# Mutating a minibinder against a bacterial DNA-binding protein

The binder covers a largely helical face of a bacterial DNA-binding protein, along with some neighboring loops. This surface mixes charged and polar side chains with aromatic and aliphatic patches. The starting design, 65 residues long, lies against it mainly through its first and third helices.

Target sequence: MKRAKENGLRWLRQAEHNFQVAKKHIKDNDFSDVCFMAEQTAQVALKAFLYFKGERFVNVHSVTELIKRIGESSENFIALLEMATKLDQYYIPTRYPDALAGNVIPAEVYKREQAKEAIEIAQKILDLVKTKMRGK

Starting binder: MSFKEAFRDIQDLAWQNFEEFLYNHSEEEIGRIIYERARGLGQSDAQARYLARFWVKWFRMLRSL

The two are predicted to dock like this:
Amino acid sequence: MKRAKENGLRWLRQAEHNFQVAKKHIKDNDFSDVCFMAEQTAQVALKAFLYFKGERFVNVHSVTELIKRIGESSENFIALLEMATKLDQYYIPTRYPDALAGNVIPAEVYKREQAKEAIEIAQKILDLVKTKMRGK
Amino acid sequence: MSFKEAFRDIQDLAWQNFEEFLYNHSEEEIGRIIYERARGLGQSDAQARYLARFWVKWFRMLRSL
């Protein structure tokens, strides 16, 4: 348990770094990167919670699936499932499974509104994880 | 291994070694480690170069905080 909590906190710091990158890059109009960074923030934060609780091998890469895995013990996370579905669409391997080197992730026109929403959802997930890890 | 599966494997490598990549490796070393891992997973030279550049960019951004 002590090592599990330390590992969870290490992953939480990683999620916080990812989140700060997303917040910085929305100011530079890098909206597709922000959307991916927000998805990564959420994914890493939820893994941090699972590792904090003692899970050993969390190899799930969907935000919604991670929430479902947590959800048996907390309805607060379940309430975020709809928003999590929006983040899953920004995970690059889901959108571009056959991306080719050098020229292949299309430059999609991502809008500021999408990036802002992704940051807001990632913030909610990160804050809930921090609250649950801190209060318990 | 598909590109999607390789991306996930390399993501896991990067996050499991987050602090080592962030604080103890040059960009060149990060790129080489990821390139070699991707080639070992059956990715083409072009795909492996893409993955290496992608994660080098990511750690460059993390370092700029």

Every structure and outcome here is a computer prediction, not a measurement. Each variant is built on the running best and compared with it, and all mutations are in the binder.

## E19L

When E19L is applied, predicted binding to the target weakens sharply. The binder's E19, on helix 1, forms a salt bridge with target R13 and packs against target R10. Leucine offers these arginines no countercharge, which is the likely problem, although the variant has no reliable pose to inspect. E19 stays.

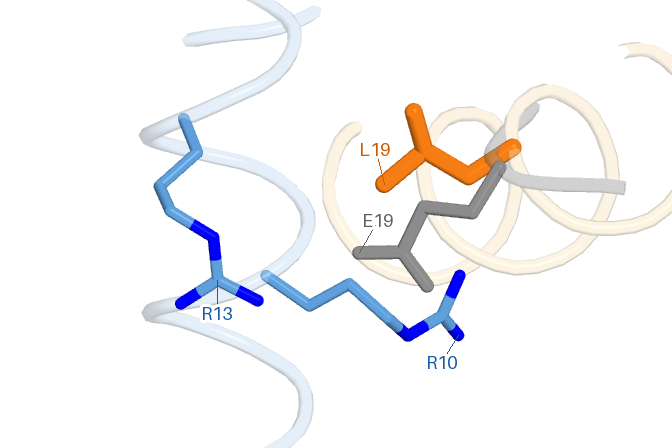
E19L laid onto the earlier design's pose near target R10 and R13, with the old side chain gray, the new one orange and target residues blue. Throughout, dashed lines are the polar contacts of just the one model drawn; the text follows the consensus of the predictions, so the two can differ.

## K4N/K57E

The computed outcome of K4N/K57E is a much less stable complex. Binder K4, on helix 1, rests against target P93, while K57, on helix 3, pairs with target D33. The variant cannot be placed with confidence. Turning a salt bridge into two neighboring negative charges is a plausible cause, but K4N may contribute too. Both lysines stay.

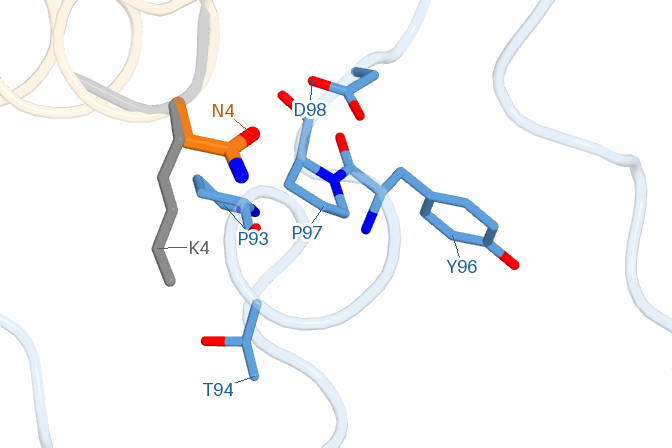
K4N laid onto the earlier design's pose, beside target P93 through D98.

## D12M

Modeled next is D12M, which appears to impair binding severely. On helix 1, the binder's D12 forms a salt bridge with target K47 and both hydrogen-bonds to and packs against target H61. Methionine is longer, uncharged and a poor hydrogen-bond partner, so it probably cannot satisfy either residue. No trustworthy pose emerges, and D12 is kept.

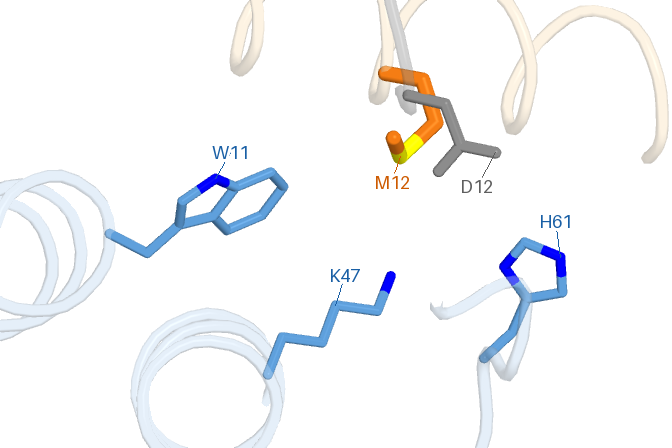
D12M with target W11, K47 and H61.

## F7V/A46K

Carrying F7V/A46K, the binder is predicted to interact more strongly than the running best. Its F7, on helix 1, lies against target F36, Y91, I92 and P93, and the smaller valine keeps all but F36. Position 46, on helix 3, has no steady target contact as either residue.

Binder Q11 gains packing on target Q40, while binder E19 loses target R10 and binder S64 loses its hydrogen bond to target K24. These shifts do not explain the gain, and neither mutation can be credited alone. Both are carried forward.

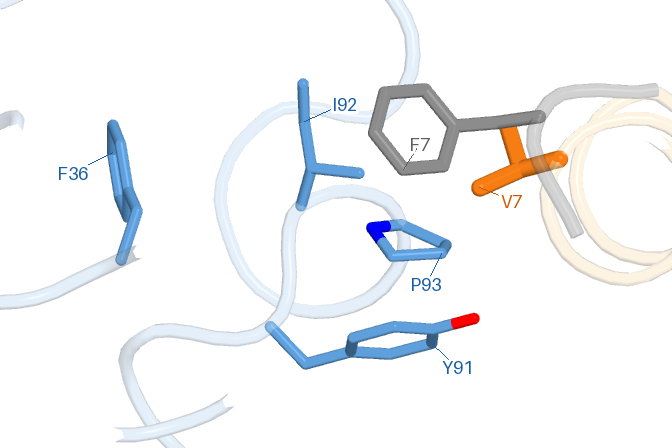
F7V with target F36, Y91, I92 and P93.

## Y50H/L65I

The interaction made by the Y50H/L65I variant loses much of its predicted strength. Binder Y50, on helix 3, covers target I92, A99 and L100, whereas the smaller, more polar histidine touches Y96 instead. At the binder's C-terminus, isoleucine keeps the contacts of L65 with target H17, Q20 and V21.

Uncovering the hydrophobic patch may be costly, but the effects also reach helix 1, where binder W15 loses target N18 and a backbone hydrogen bond with target Q14. Neither mutation is kept.

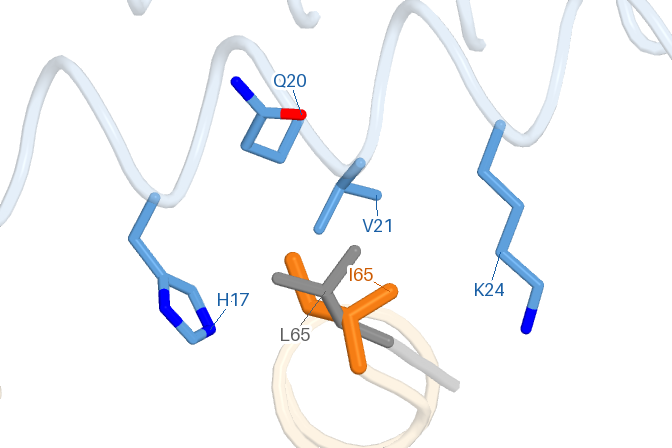
L65I with target H17, Q20, V21 and K24.

## F18L/L65I

According to the prediction, F18L/L65I makes the binder far worse at holding the target. Binder F18, on helix 1, packs against target Q14 and H17, but leucine reaches only Q14. Binder I65 keeps the leucine's partners and adds target K24, while binder D12 loses its salt bridge to target K47.

The missing ring may matter, though L65I has now appeared in two large losses and cannot be cleared by its contacts alone. The running best is unchanged.

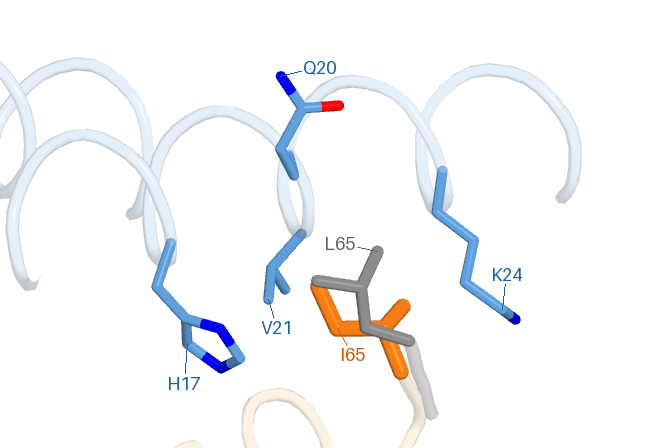
L65I, here paired with F18L, beside target H17, Q20, V21 and K24.

## F54Q

With F54Q applied, the modeled hold on the target weakens greatly. Binder F54, on helix 3, packs against target I92, and glutamine makes no steady contact at all. Binder Q47 picks up target Y96, but binder Q11 and W15 both lose contacts. As a lone mutation, this is good evidence that a polar amide is a poor substitute for the hydrophobic ring. F54 stays.

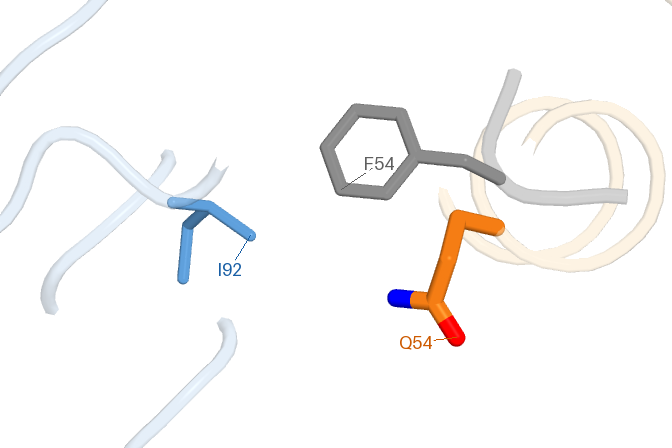
F54Q beside target I92.

## Y50H/F54I

Y50H/F54I is predicted to destabilize the complex. Of the binder tyrosine's partners, target I92, A99 and L100, histidine retains only A99. Isoleucine at binder position 54 shifts from target I92 to Y96, so neither position covers I92 any longer.

The loss is milder than with F54Q, perhaps because isoleucine is still hydrophobic. It is also milder than with Y50H/L65I, hinting that L65I had its own cost. Both aromatics stay.

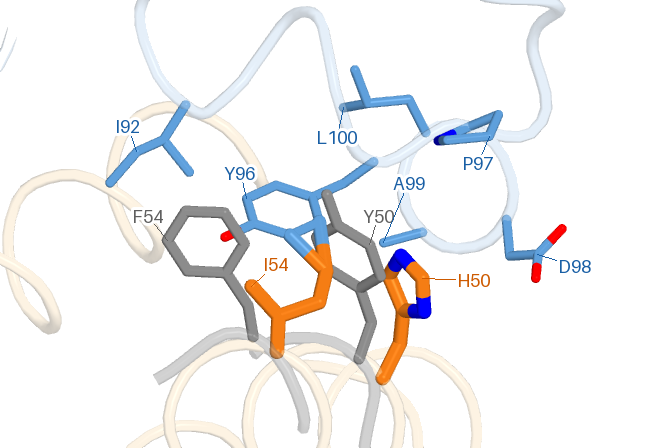
Y50H/F54I with target I92 and Y96 through L100.

## L62Y

In the model, L62Y appears to impair binding heavily. Binder L62, late in helix 3, nestles against target H17, N18 and V21 and makes a backbone hydrogen bond with H17. Tyrosine keeps only the H17 packing. Nearby, binder W58 loses target Q40 and binder M61 loses target D33, suggesting that the ring fits poorly and unsettles this end of the helix. L62 is retained.

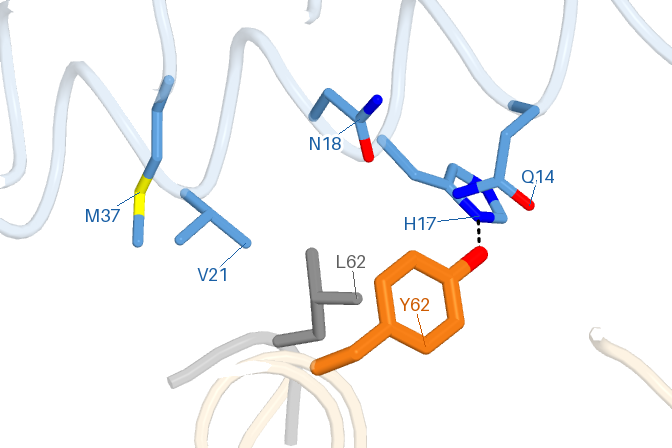
L62Y with target Q14, H17, N18, V21 and M37.

## F3L/F18H

With F3L/F18H, the binder's computed interaction is far weaker than that of the running best. Binder F3, at the start of helix 1, has no steady target contact, and leucine only grazes target P97. Histidine at binder position 18 keeps target Q14 but loses H17, as leucine did. A smaller side chain may fail to span the two, although F3L could share the blame. Both mutations are dropped.

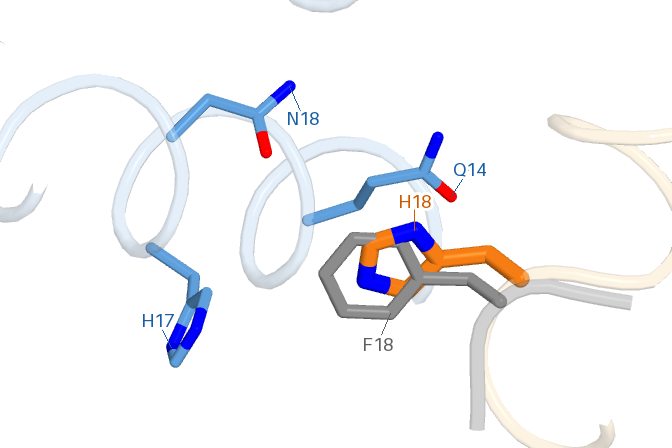
F18H with target Q14, H17 and N18.

## F18W/Q47L

The F18W/Q47L variant loses a great deal of predicted strength against the running best. Tryptophan at binder position 18 keeps target Q14 and H17 and adds R13. On helix 3, Q47L turns a glancing contact with target L100 into real packing.

These local gains do not explain the result. One clue is that binder L62 loses its backbone hydrogen bond with target H17 and its packing on target N18, so added bulk may disturb the fit. Neither mutation is carried forward.

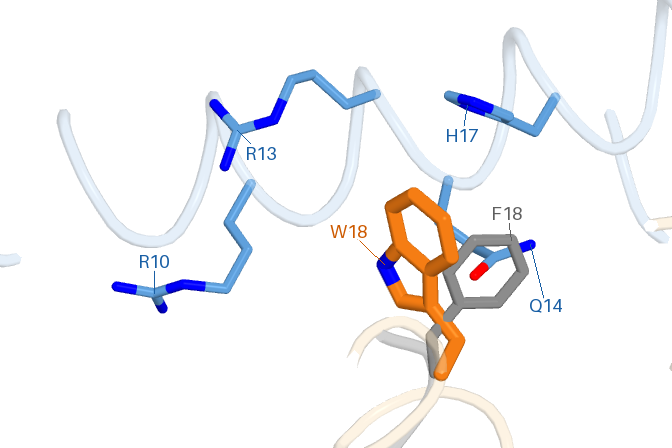
F18W with target R10, R13, Q14 and H17.

## W15Q/F18Y

According to the prediction, W15Q/F18Y makes the binder better at holding the target. Binder W15, in the middle of helix 1, packs on target W11, Q14, N18 and V44 and hydrogen-bonds to Q40. Glutamine gives up the Q14 and N18 packing but keeps the rest, including a backbone hydrogen bond with Q14, and adds hydrogen bonds to target Q43 and K47.

Binder Y18 preserves the phenylalanine's contacts while also packing against and hydrogen-bonding to target N18. Binder E19 regains its salt bridge with target R13. Both new side chains seem well suited to this amide-rich surface, though their contributions cannot be separated. This becomes the running best.

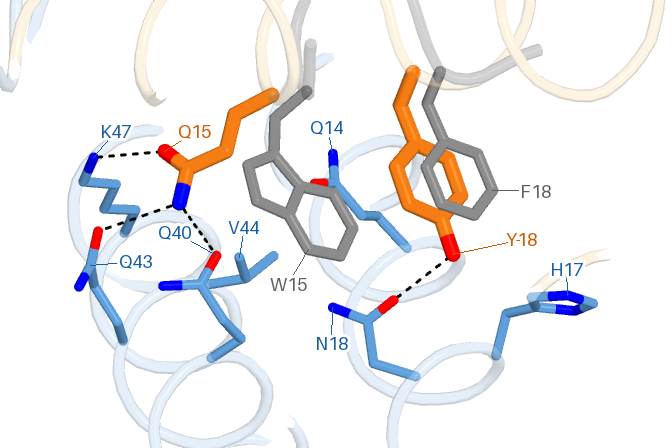
W15Q/F18Y with target Q14, H17, N18, Q40, Q43, V44 and K47.

## Q11E

When Q11E is applied, predicted binding strengthens. Binder Q11, on helix 1, hydrogen-bonds to target Q40, Q43 and Y91 and packs on Y91. Glutamate has nearly the same shape, preserves all of this and adds packing on target H61.

It also brings a negative charge close to target E39, which would normally be unfavorable. A carboxylate is a strong hydrogen-bond acceptor, which may outweigh the repulsion. E11 is carried forward.

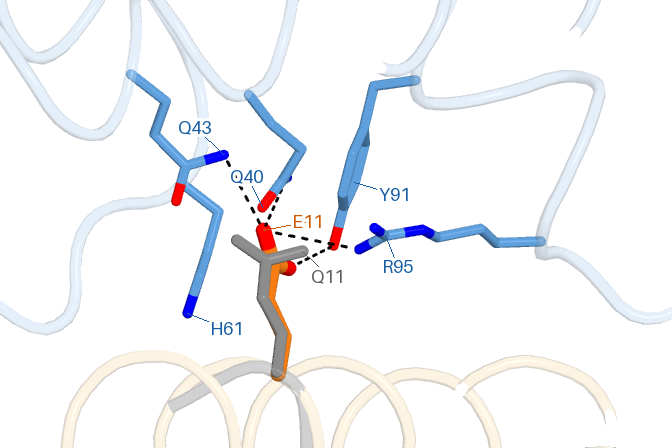
Q11E with target Q40, Q43, H61, Y91 and R95.

## R8H

The computed outcome of R8H is a complex about as stable as before. Binder R8, on helix 1, packs against target H61. Histidine does too, adding a backbone hydrogen bond with H61 and packing on target Y91. The extra contacts bring no clear benefit, and the arginine's charge seems dispensable. The running best keeps R8.

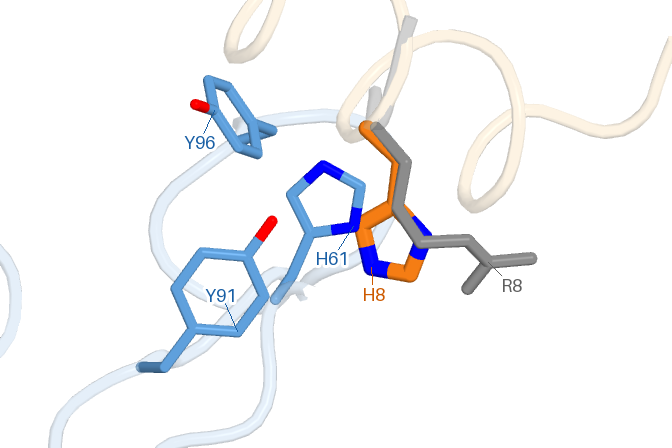
R8H with target H61, Y91 and Y96.

## E11I/Y50K

Modeled here is E11I/Y50K, which appears to impair binding badly. Isoleucine at binder position 11 still packs on target Y91 but loses H61 and the hydrogen bonds to Q40, Q43 and Y91. Lysine at binder position 50 touches target L100, as the tyrosine now does.

Leaving polar groups unpartnered probably costs more than is gained by removing the repulsion with target E39, though a charge beside target L100 may also hurt. Neither mutation is kept.

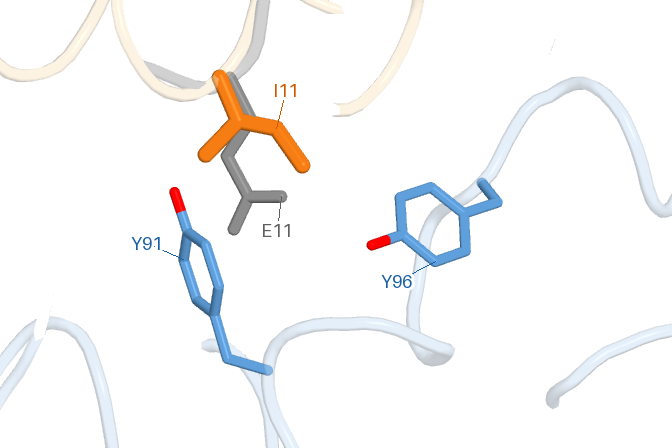
E11I with target Y91 and Y96, the old binder laid onto the new pose.

## E11Y/Y50Q

Carrying E11Y/Y50Q, the binder is expected to bind far more weakly than the running best. Binder Y11 keeps the hydrogen bonds to target Q40 and Q43, loses the one to Y91, and extends its packing to Q40, I92 and P93. Binder Q50 still touches target L100 and hydrogen-bonds to its backbone.

Next door, binder D12 loses its salt bridge with target K47, and binder Q15 its hydrogen bond to target Q40. The large ring may crowd this network, but Y50Q could also contribute. Both are dropped.

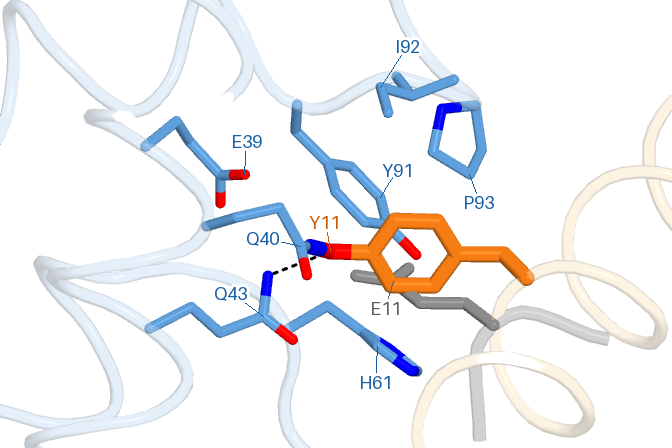
E11Y with target E39, Q40, Q43, H61, Y91, I92 and P93.

## L22E/L62W

The interaction made by the L22E/L62W variant loses predicted strength. Binder L22, on helix 1, packs on target H17, whereas glutamate finds no steady partner. Binder W62 keeps the leucine's contacts and adds a hydrogen bond to target N18, but binder Y18 loses its own contacts with that residue.

The two may compete for target N18. The loss is smaller than with L62Y, so size alone does not govern position 62. Both leucines stay.

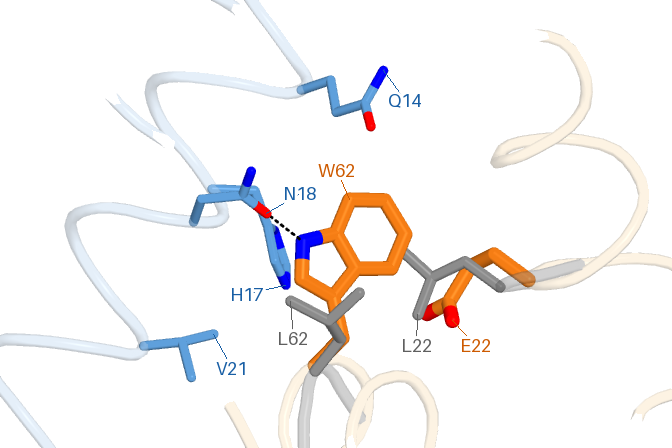
L22E/L62W with target Q14, H17, N18 and V21.

## What the predictions favor for this target

The best design overall carries F7V/Q11E/W15Q/F18Y/A46K. It has a confidently modeled interface and is predicted to bind far better than the start.

Final binder: MSFKEAVRDIEDLAQQNYEEFLYNHSEEEIGRIIYERARGLGQSDKQARYLARFWVKWFRMLRSL

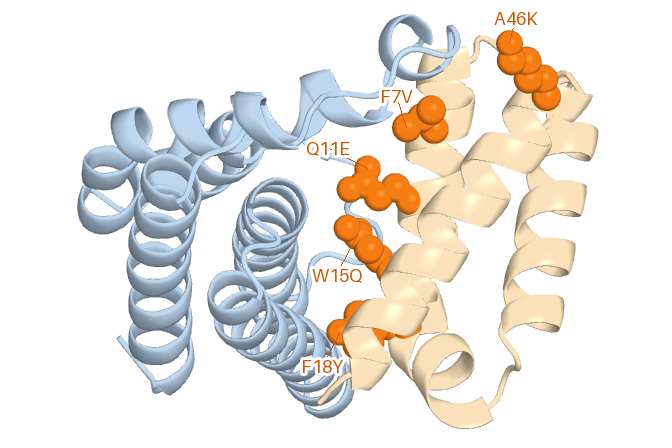
The final complex, with the target pale blue, the binder pale orange and side chains that differ from the start as orange spheres.

On helix 1, the predictions favor polar side chains with matched partners. Binder E11 and Q15 share a hydrogen-bond network with target Q40 and Q43, while acids at binder positions 12 and 19 meet target K47 and R13. Tyrosine at binder position 18 spans target Q14, H17 and N18, though its benefit is seen only together with W15Q. Binder position 8 accepts arginine or histidine.

On helix 3 and the tail, they favor hydrophobic cover: binder Y50 on target L100, binder F54 near target F36 and I92, and leucines at binder positions 62 and 65 against target H17 and V21. Binder K57 supplies a countercharge for target D33. The evidence for positions 50, 57 and 65 comes only from paired mutations. Binder W58 and M61 pack around target M37 but are never varied.

The clearest things to avoid are hydrophobic replacements for binder D12 or E19, a polar amide at position 54 and tyrosine at position 62. Be wary, too, of bulk that adds contacts while costing neighboring residues their hydrogen bonds or salt bridges.